# Side-chain swaps in a minibinder for a winged helix-turn-helix regulator

The target was a winged helix-turn-helix transcriptional regulator from Bacteroidota, or possibly one domain of it.

Target sequence: MGGRWKINMLSYLLNEGKLRYSELRKKLVGISERMLIAKLKELEQDNLITRIVYQQVPPKVEYELTVLGRSLEEILTLRDKWGEDNLPESML

Starting minibinder: SSDEAILQFYVPALKYLKAKKTEMAKQLFVILSRIFLDMTSDDDNLAEIDAILADSEADFAAVLESDDDGAVERYLRKLYRKKHA

In silico complex, binder last:
């Protein structure tokens, strides 16, 4: 269950670049704030994303893929295409 | 079941990473194995997942060295069984 959110987060960051916390929340329909925060922290701990804090008012926080995270590109692209083209919805 | 479908996606992904043989690919192999266990379990027990992965270091080393096309799938199924035991 929680791993699905992580893969979707990585795919959005790959396809759209840096995203704000609020933008990720909007794209991940149905995710709770607690789950979003936990999964972003897990991805950061795995060195797949980096958290960028801007010193401004109000504070701005963005996330982007690291080099390690970008190296998943082929797998993330294959997952998106495979799910889009061939898998019954019930198998995803 | 949806767990079987998830497993069948992760098998070729991990085979791809195994074939790369780089240190980065080995790191990604472990990370994806953890995400697979997280994705196929309904609890938030990440400490148990990390313990299973640590307990499976010999199996991980064996998978990386194996020429058997079935080694990756057997490894993932073993991890799955440990998590759901």
């Amino acid at each position: 269950m929680g791993g699905r959110w992580k893969i979707n987060m990585l795919s959005y960051l790959l396809n759209e670049g840096k995203l704000r916390y609020s933008e990720l929340r909007k794209k991940l329909v149905g995710i709770s704030e607690r789950m979003l925060i936990a999964k972003l922290k897990e991805l950061e701990q795995d060195n797949l994303i980096t958290r960028i804090v801007y010193q401004q008012v109000p504070p701005k926080v963005e996330y982007e893929l690291t080099v390690l995270g970008r190296s998943l590109e082929e797998i993330l692209t294959l997952r998106d295409k495979w799910g889009e083209d061939n898998l019954p919805e019930s198998m995803l | 079941s949806s767990d079987e479908a998830i497993l069948q996606f992760y098998v070729p992904a991990l085979k791809y990473l195994k074939a790369k043989k780089t240190e980065m690919a080995k790191q990604l192999f472990v990370i994806l194995s953890r995400i697979f266990l997280d994705m196929t379990s309904d609890d938030d027990n990440l400490a148990e997942i990390d313990a299973i992965l640590a307990d499976s270091e010999a199996d991980f080393a064996a998978v990386l060295e194996s020429d058997d096309d079935g080694a990756v799938e057997r490894y993932l199924r073993k991890l799955y069984r440990k998590k759901h035991a």

Nothing here was measured: every structure and every effect on binding came from a computational prediction.

## Helix 2 and the target's N-terminal end

The first mutant changed binder aspartate 38 to histidine. From helix 2, the aspartate had nestled against target Gly2 and Gly3, hydrogen-bonded to the backbone of Met1 and Gly3, and formed salt bridges with Lys6 and Lys39, close to the like-charged Glu42. Computed binding went down sharply. The mutant could not be placed reliably on the target, but a ring may be too bulky so near the target's backbone.

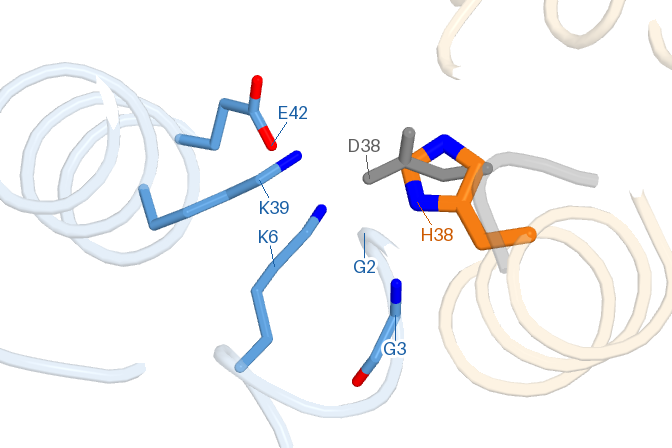
Binder aspartate 38 (gray) to histidine (orange), with target Gly2, Gly3, Lys6, Lys39 and Glu42 in blue. The close-ups each come from a single predicted structure, whose polar contacts are dashed; a bond that most other predictions lack is treated as absent in the text.

Next, glutamine 8 to lysine was paired with isoleucine 35 to threonine. Gln8, on helix 1, had no lasting contact, while Ile35, on helix 2, lay against target Gly3 and Ile7. Predicted affinity fell, and no dependable binding geometry emerged. A smaller, polar threonine could have weakened a hydrophobic contact, though the swaps were not tested separately.

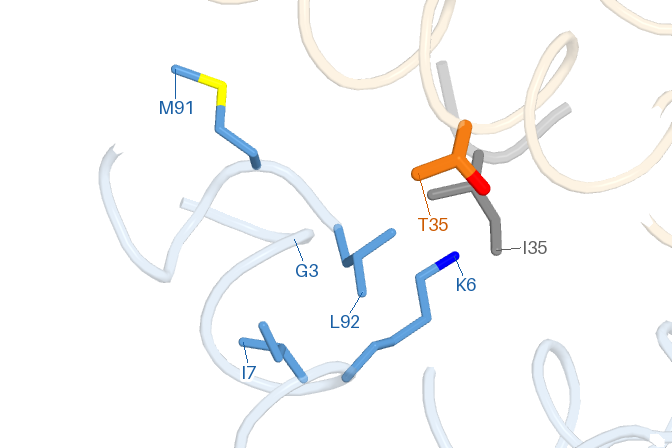
Isoleucine 35 to threonine, with target Gly3, Lys6 and Ile7.

## Helix 1 and the target surface around Trp82

Binder Ala13 rested on target Ile75, and the next swap took alanine 13 to phenylalanine. This mutant came out behind in the prediction. Its placement was too uncertain to read contacts from, though the space that held a methyl group plausibly had no room for a ring.

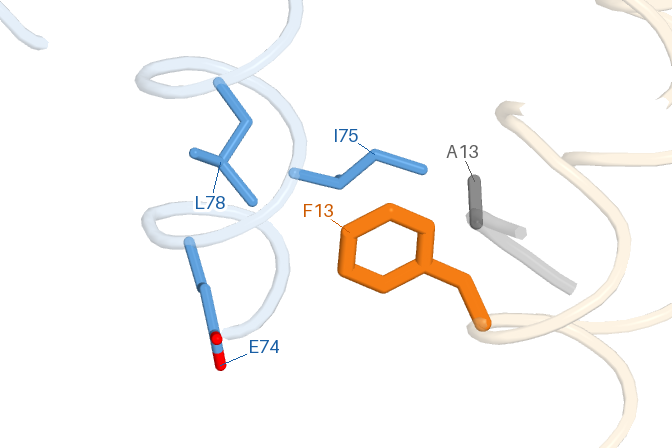
Alanine 13 to phenylalanine, beside target Glu74, Ile75 and Leu78.

Near the beginning of helix 1, alanine 5 to leucine altered a residue that touched target Met91. Computed binding went up. The leucine reached target Leu87 as well as Met91, suggesting that its longer side chain covered more of this hydrophobic loop. The mutant replaced the starting design as the incumbent, the design on which further swaps were made.

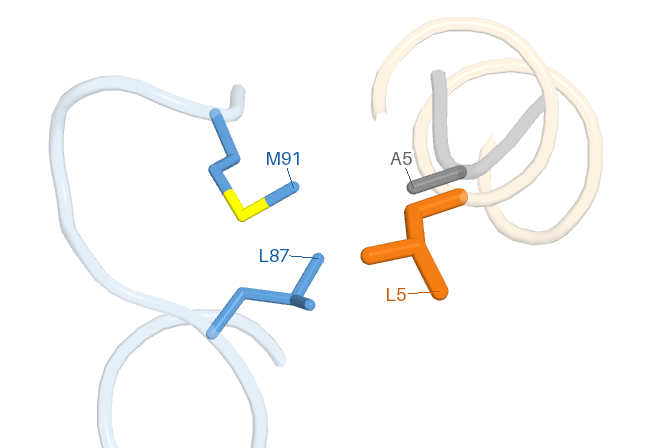
Alanine 5 to leucine, with target Leu87 and Met91.

Phenylalanine 9 to tyrosine added a hydroxyl to a binder ring seated among target Ile75, Leu78, Arg79 and Trp82. The calculation disfavored it. Tyrosine kept the Arg79 and Trp82 contacts and hydrogen-bonded to the backbone of Ile75, but no longer packed against Ile75 or Leu78. The new bond apparently did not repay the lost packing and the cost of burying a polar group.

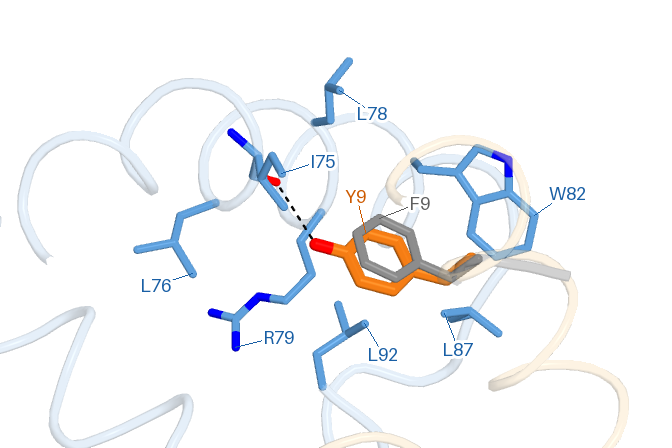
Phenylalanine 9 to tyrosine, among target Ile75, Leu78, Arg79 and Trp82.

One turn along the helix, proline 12 to arginine replaced a residue with no consistent target partner. Predicted affinity rose, and Arg12 joined Leu5 in the incumbent. The arginine lay against target Leu78 and Trp82 without forming a salt bridge, so its long side chain probably served as a packing surface. Removing a proline may also have steadied the helix.

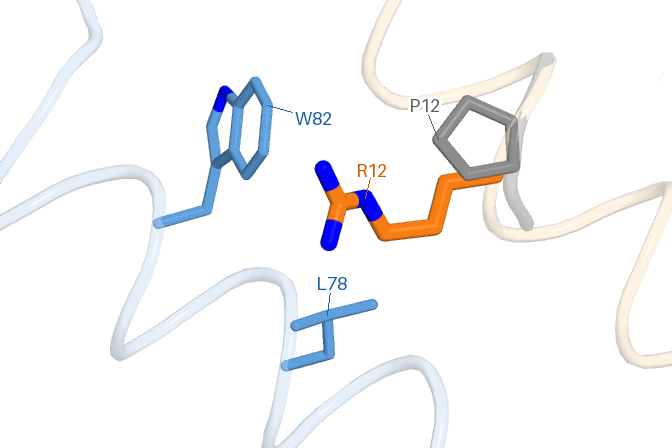
Proline 12 to arginine, alongside target Leu78 and Trp82.

## The contact face of helix 2 and the ends of helix 1

Leucine 5 to lysine came together with leucine 28 to tyrosine. In the incumbent, Leu5 only grazed target Trp82, Asn86 and Leu87, whereas Leu28, on helix 2, sat against target Leu68 and Leu72. The pair came out far behind in the prediction, with no trustworthy docked arrangement. Crowding by the tyrosine, a charge beside a hydrophobic patch, or both could have been responsible.

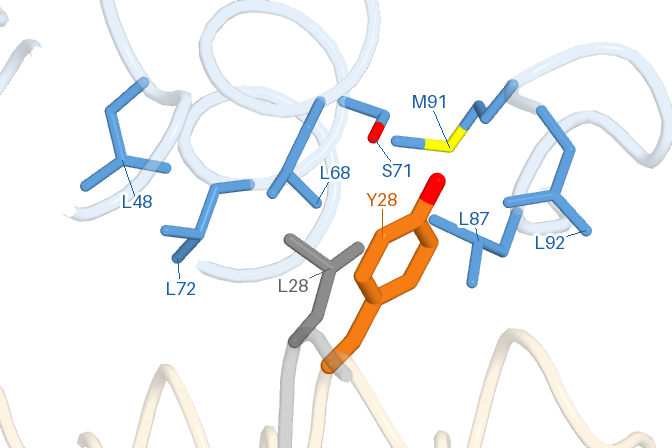
Leucine 28 to tyrosine, with target Leu48, Leu68, Ser71 and Leu72.

Aspartate 38 to lysine reversed the charge of the binder residue that adjoined target Gly2 and Gly3 and paired with Lys6 and Lys39. Predicted affinity fell steeply, and the binder's position was left uncertain. Lysine's length may have been hard to accommodate, like histidine's ring, and repulsion from the target's lysines could have added to the cost.

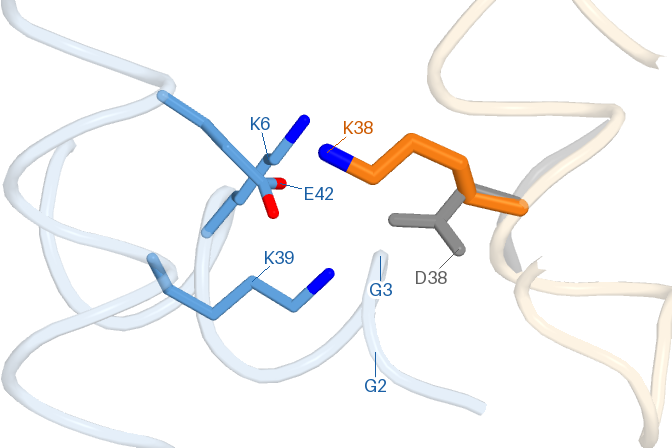
Aspartate 38 to lysine, overlaid on the earlier design's pose, with target Gly2, Gly3, Lys6, Lys39 and Glu42.

Another mutant combined lysine 20 to leucine with leucine 28 to glutamate. Lys20, on helix 1, had brushed target Glu74, and Leu28 had leaned on target Leu68 and Leu72. Computed binding went down. Leu20 found no stable partner. Glu28 still touched both leucines and hydrogen-bonded to target Ser71, but binder Leu32 lost contact with target Leu72. Burying a carboxylate among leucines was a likely penalty, although the swap at 20 may have contributed.

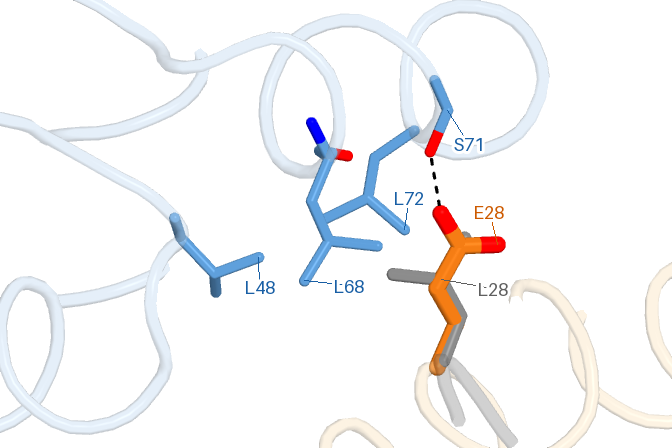
Leucine 28 to glutamate, near target Leu68, Ser71 and Leu72.

Serine 2 to leucine and leucine 32 to phenylalanine enlarged two binder residues, the first touching target Met91 and the second target Leu72 and Ile75. The calculation strongly disfavored the combination. Both positions kept their partners, yet binder Arg12 parted from target Leu78, and binder Gln27 from target Leu68. Extra bulk at either site may have disturbed the fit elsewhere.

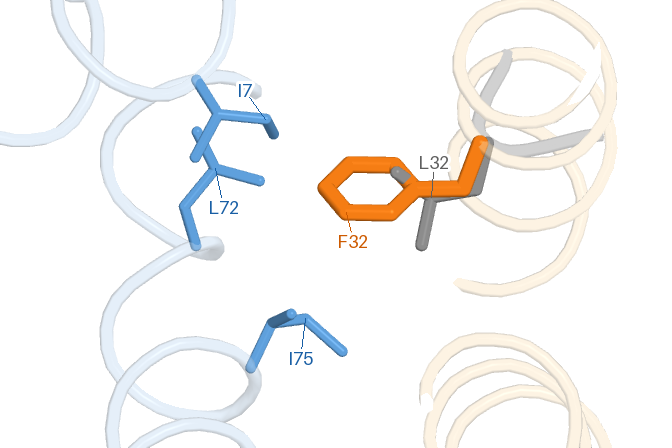
Leucine 32 to phenylalanine, with target Ile7, Leu72 and Ile75.

## Helix 1 and the target surface around Ile75

Isoleucine 6 to tyrosine was tried with alanine 13 to tyrosine. The original residues contacted target Met91 and Ile75, respectively. Computed binding went down by a wide margin. Tyr6 touched target Met1 and Met91, and Tyr13 spread across Ile75, Leu78 and Arg79. Binder Phe9 gained target Leu87, but both it and Arg12 lost target Leu78, while binder Gln27 lost target Leu68. The new rings seemed to make contacts at their neighbors' expense.

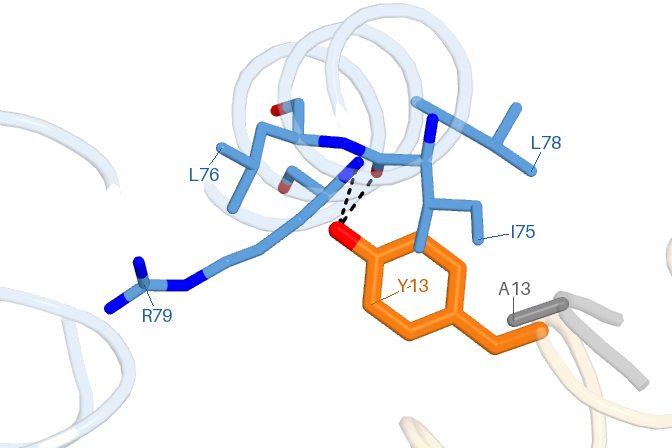
Alanine 13 to tyrosine, with target Ile75, Leu78 and Arg79.

Arginine 12 to isoleucine put a shorter, branched side chain where the binder met target Leu78 and Trp82. Predicted affinity fell a long way. The binder shifted, bringing Ile12 onto target Glu74 and Ile75. Binder Leu5 and Gln8 picked up target Trp82 and Leu78, respectively, and binder Lys15 formed a salt bridge with Glu74. However, Phe9 lost target Arg79 and Trp82, and Ala13 left Ile75. The original seating was presumably worth more than these replacements.

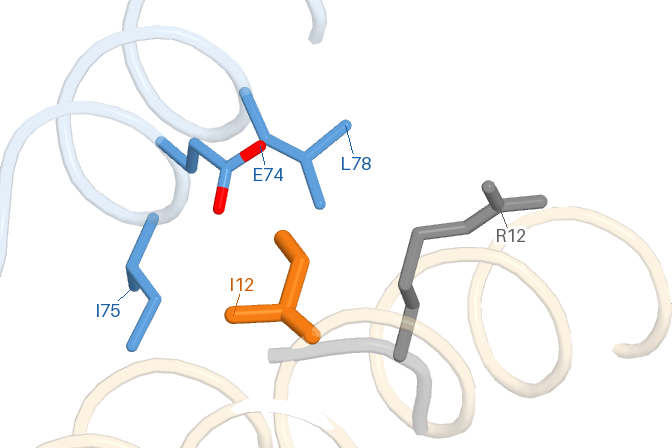
Arginine 12 to isoleucine, with the old binder overlaid on the new pose beside target Glu74, Ile75 and Leu78.

Alanine 13 to tyrosine was then combined with lysine 20 to asparagine. Ala13 had sat on target Ile75, with Lys20 just reaching target Glu74. This mutant came out far behind in the prediction. Asn20 made no regular contact, while Tyr13 covered target Glu74, Ile75 and Leu78. Binder Phe9 and Arg12 again lost Leu78, and binder Leu17 lost Ile75. Tyrosine was never tested alone here, but together with the phenylalanine result, the pattern suggested that position 13 needed to stay small.

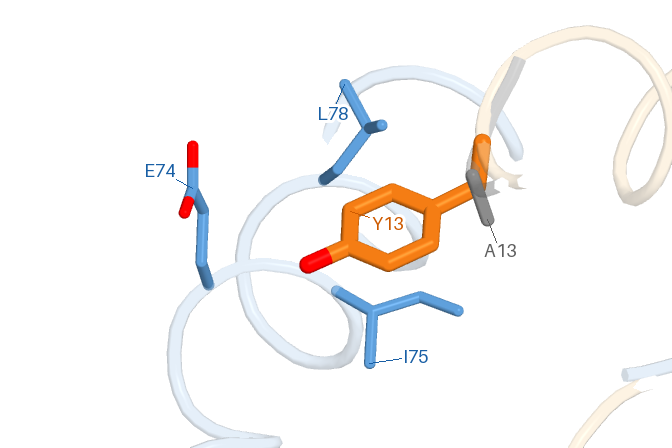
Alanine 13 to tyrosine, beside target Glu74, Ile75 and Leu78.

The next mutant carried leucine 5 to alanine, restoring the starting residue, and tyrosine 16 to isoleucine. Leu5 had skimmed target Trp82, Asn86 and Leu87, while Tyr16 had lain against Glu74 and Ile75 and hydrogen-bonded to Glu74. The calculation favored this pair, which became the incumbent. Ala5 lightly touched Trp82 and Leu87, and Ile16 settled on Ile75. Binder Lys20 gained a salt bridge to target Glu74, although binder Leu17 lost Ile75. A compact residue at 16 may have left Glu74 free for the lysine, but neither swap could be credited alone.

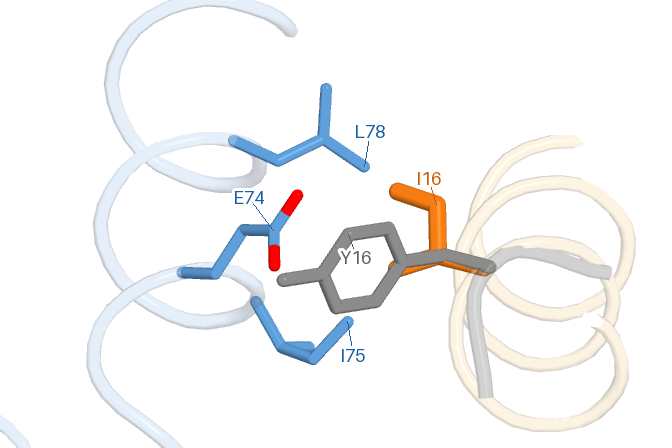
Tyrosine 16 to isoleucine, with target Glu74, Ile75 and Leu78.

Tyrosine 10 to isoleucine changed a binder residue with only a glancing contact to target Ile7. Predicted affinity fell. Ile10 had no persistent partner, and binder Phe9 and Ile16 both lost target Ile75. Ile16 moved onto target Glu74, and binder Leu17 regained Ile75. The tyrosine may have helped indirectly by holding helix 1 in position.

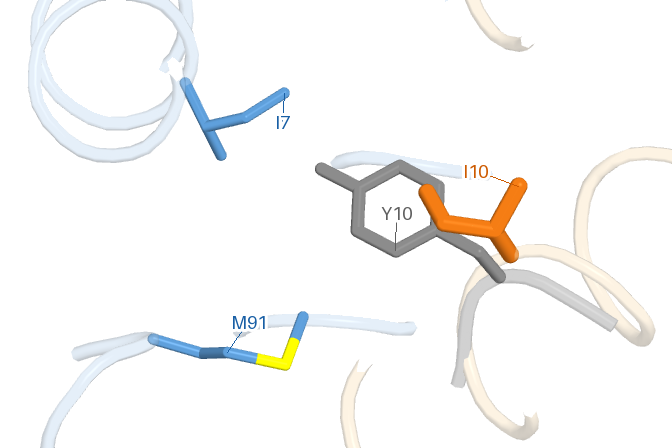
Tyrosine 10 to isoleucine, with target Ile7 and Met91.

## The N-terminal ends of both chains

On helix 2, aspartate 38 to tyrosine accompanied methionine 39 to serine. Asp38 had engaged target Met1, Gly2, Gly3, Lys6 and Lys39, while binder Met39 lay on target Gly3 and Arg4. Computed binding went down heavily. Both replacements made only faint contacts, binder Ser41 lost its backbone hydrogen bond to target Met1, and Phe9 lost target Ile75. New contacts from binder Ile16, Leu17 and Ile35 did not compensate. The ring may have pushed the target's N-terminus away, while serine offered less packing surface than methionine.

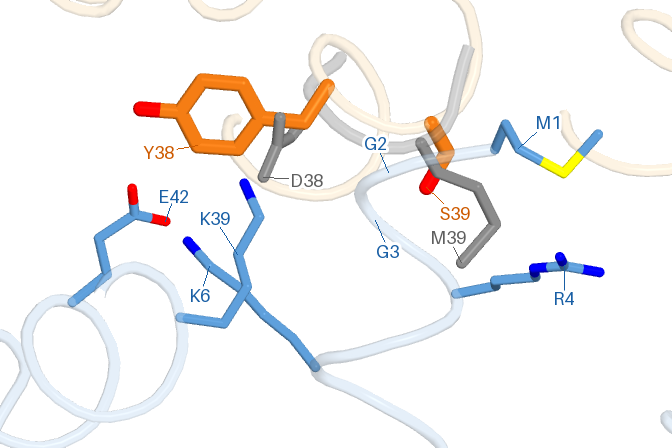
Aspartate 38 to tyrosine and methionine 39 to serine, with target Met1, Gly2, Gly3, Arg4 and Lys6.

At the binder's tip, serine 1 to asparagine replaced a loop residue with no sustained target contact. Predicted affinity was essentially unchanged, and the incumbent stayed. Asparagine found no steady partner either, as might be expected outside the interface.

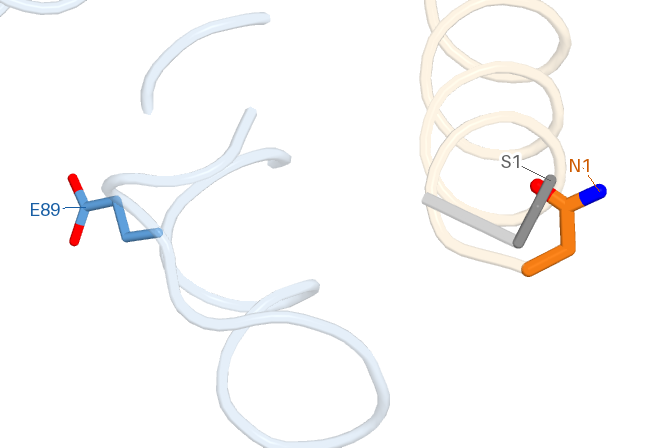
Serine 1 to asparagine, with target Glu89.

Aspartate 38 to serine removed the binder charge that paired with target Lys6 and Lys39 and sat near Glu42. Computed binding held about level, so the incumbent kept its aspartate. Serine preserved the hydrogen bonds to the backbone of target Met1 and Gly3, though the salt bridges vanished and binder Ile35 lost target Ile7. Compact size and hydrogen bonding therefore seemed more important than charge, perhaps because relief from Glu42's repulsion offset the lost bridges.

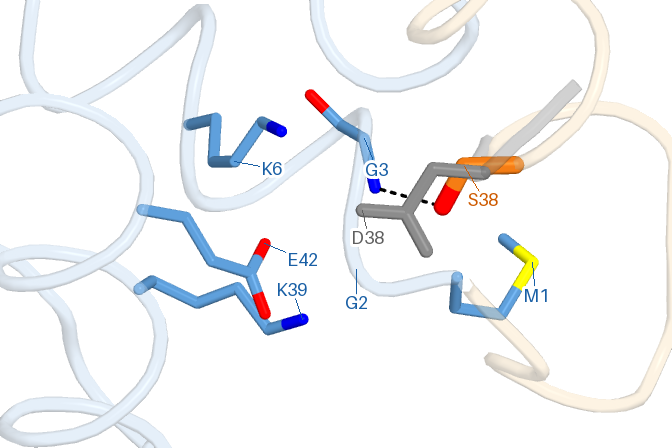
Aspartate 38 to serine, with target Met1, Gly3, Lys6, Lys39 and Glu42.

## The interface as a whole

The best design differed from the start by proline 12 to arginine and tyrosine 16 to isoleucine, position 5 having returned to alanine. It came out far ahead of the start in the prediction, with a confidently modelled interface.

Final minibinder: SSDEAILQFYVRALKILKAKKTEMAKQLFVILSRIFLDMTSDDDNLAEIDAILADSEADFAAVLESDDDGAVERYLRKLYRKKHA

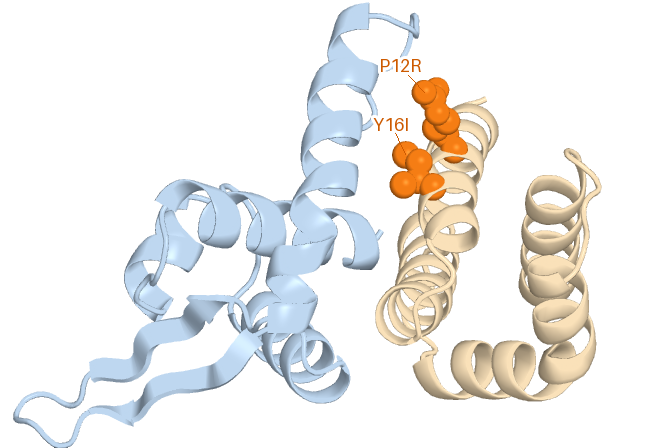
The final complex, with the target pale blue, the binder pale orange and side chains that differ from the start as orange spheres.

On helix 1, the predictions favored close packing against target Ile75, Leu78, Arg79 and Trp82. That meant phenylalanine without an added hydroxyl at 9, a long arginine at 12 and a small alanine at 13. The best design also had an aliphatic Ile16 on target Ile75, Lys20 paired with target Glu74, and Tyr10 in a possible supporting role.

On helix 2, hydrophobic Leu28, Leu32 and Ile35 covered target Leu68, Leu72, Ile75 and Ile7. Aromatic or polar replacements there were disfavored, though each came with a second swap. Binder Arg34 and Asp44 supplied salt bridges to target Asp46 and Lys39 that were never varied. At 38, the predictions favored a small residue, aspartate or serine, able to hydrogen-bond to the target's backbone. They argued most consistently against bulk at 13 and 38, and against new contacts that came at the price of unseating Phe9 or Arg12.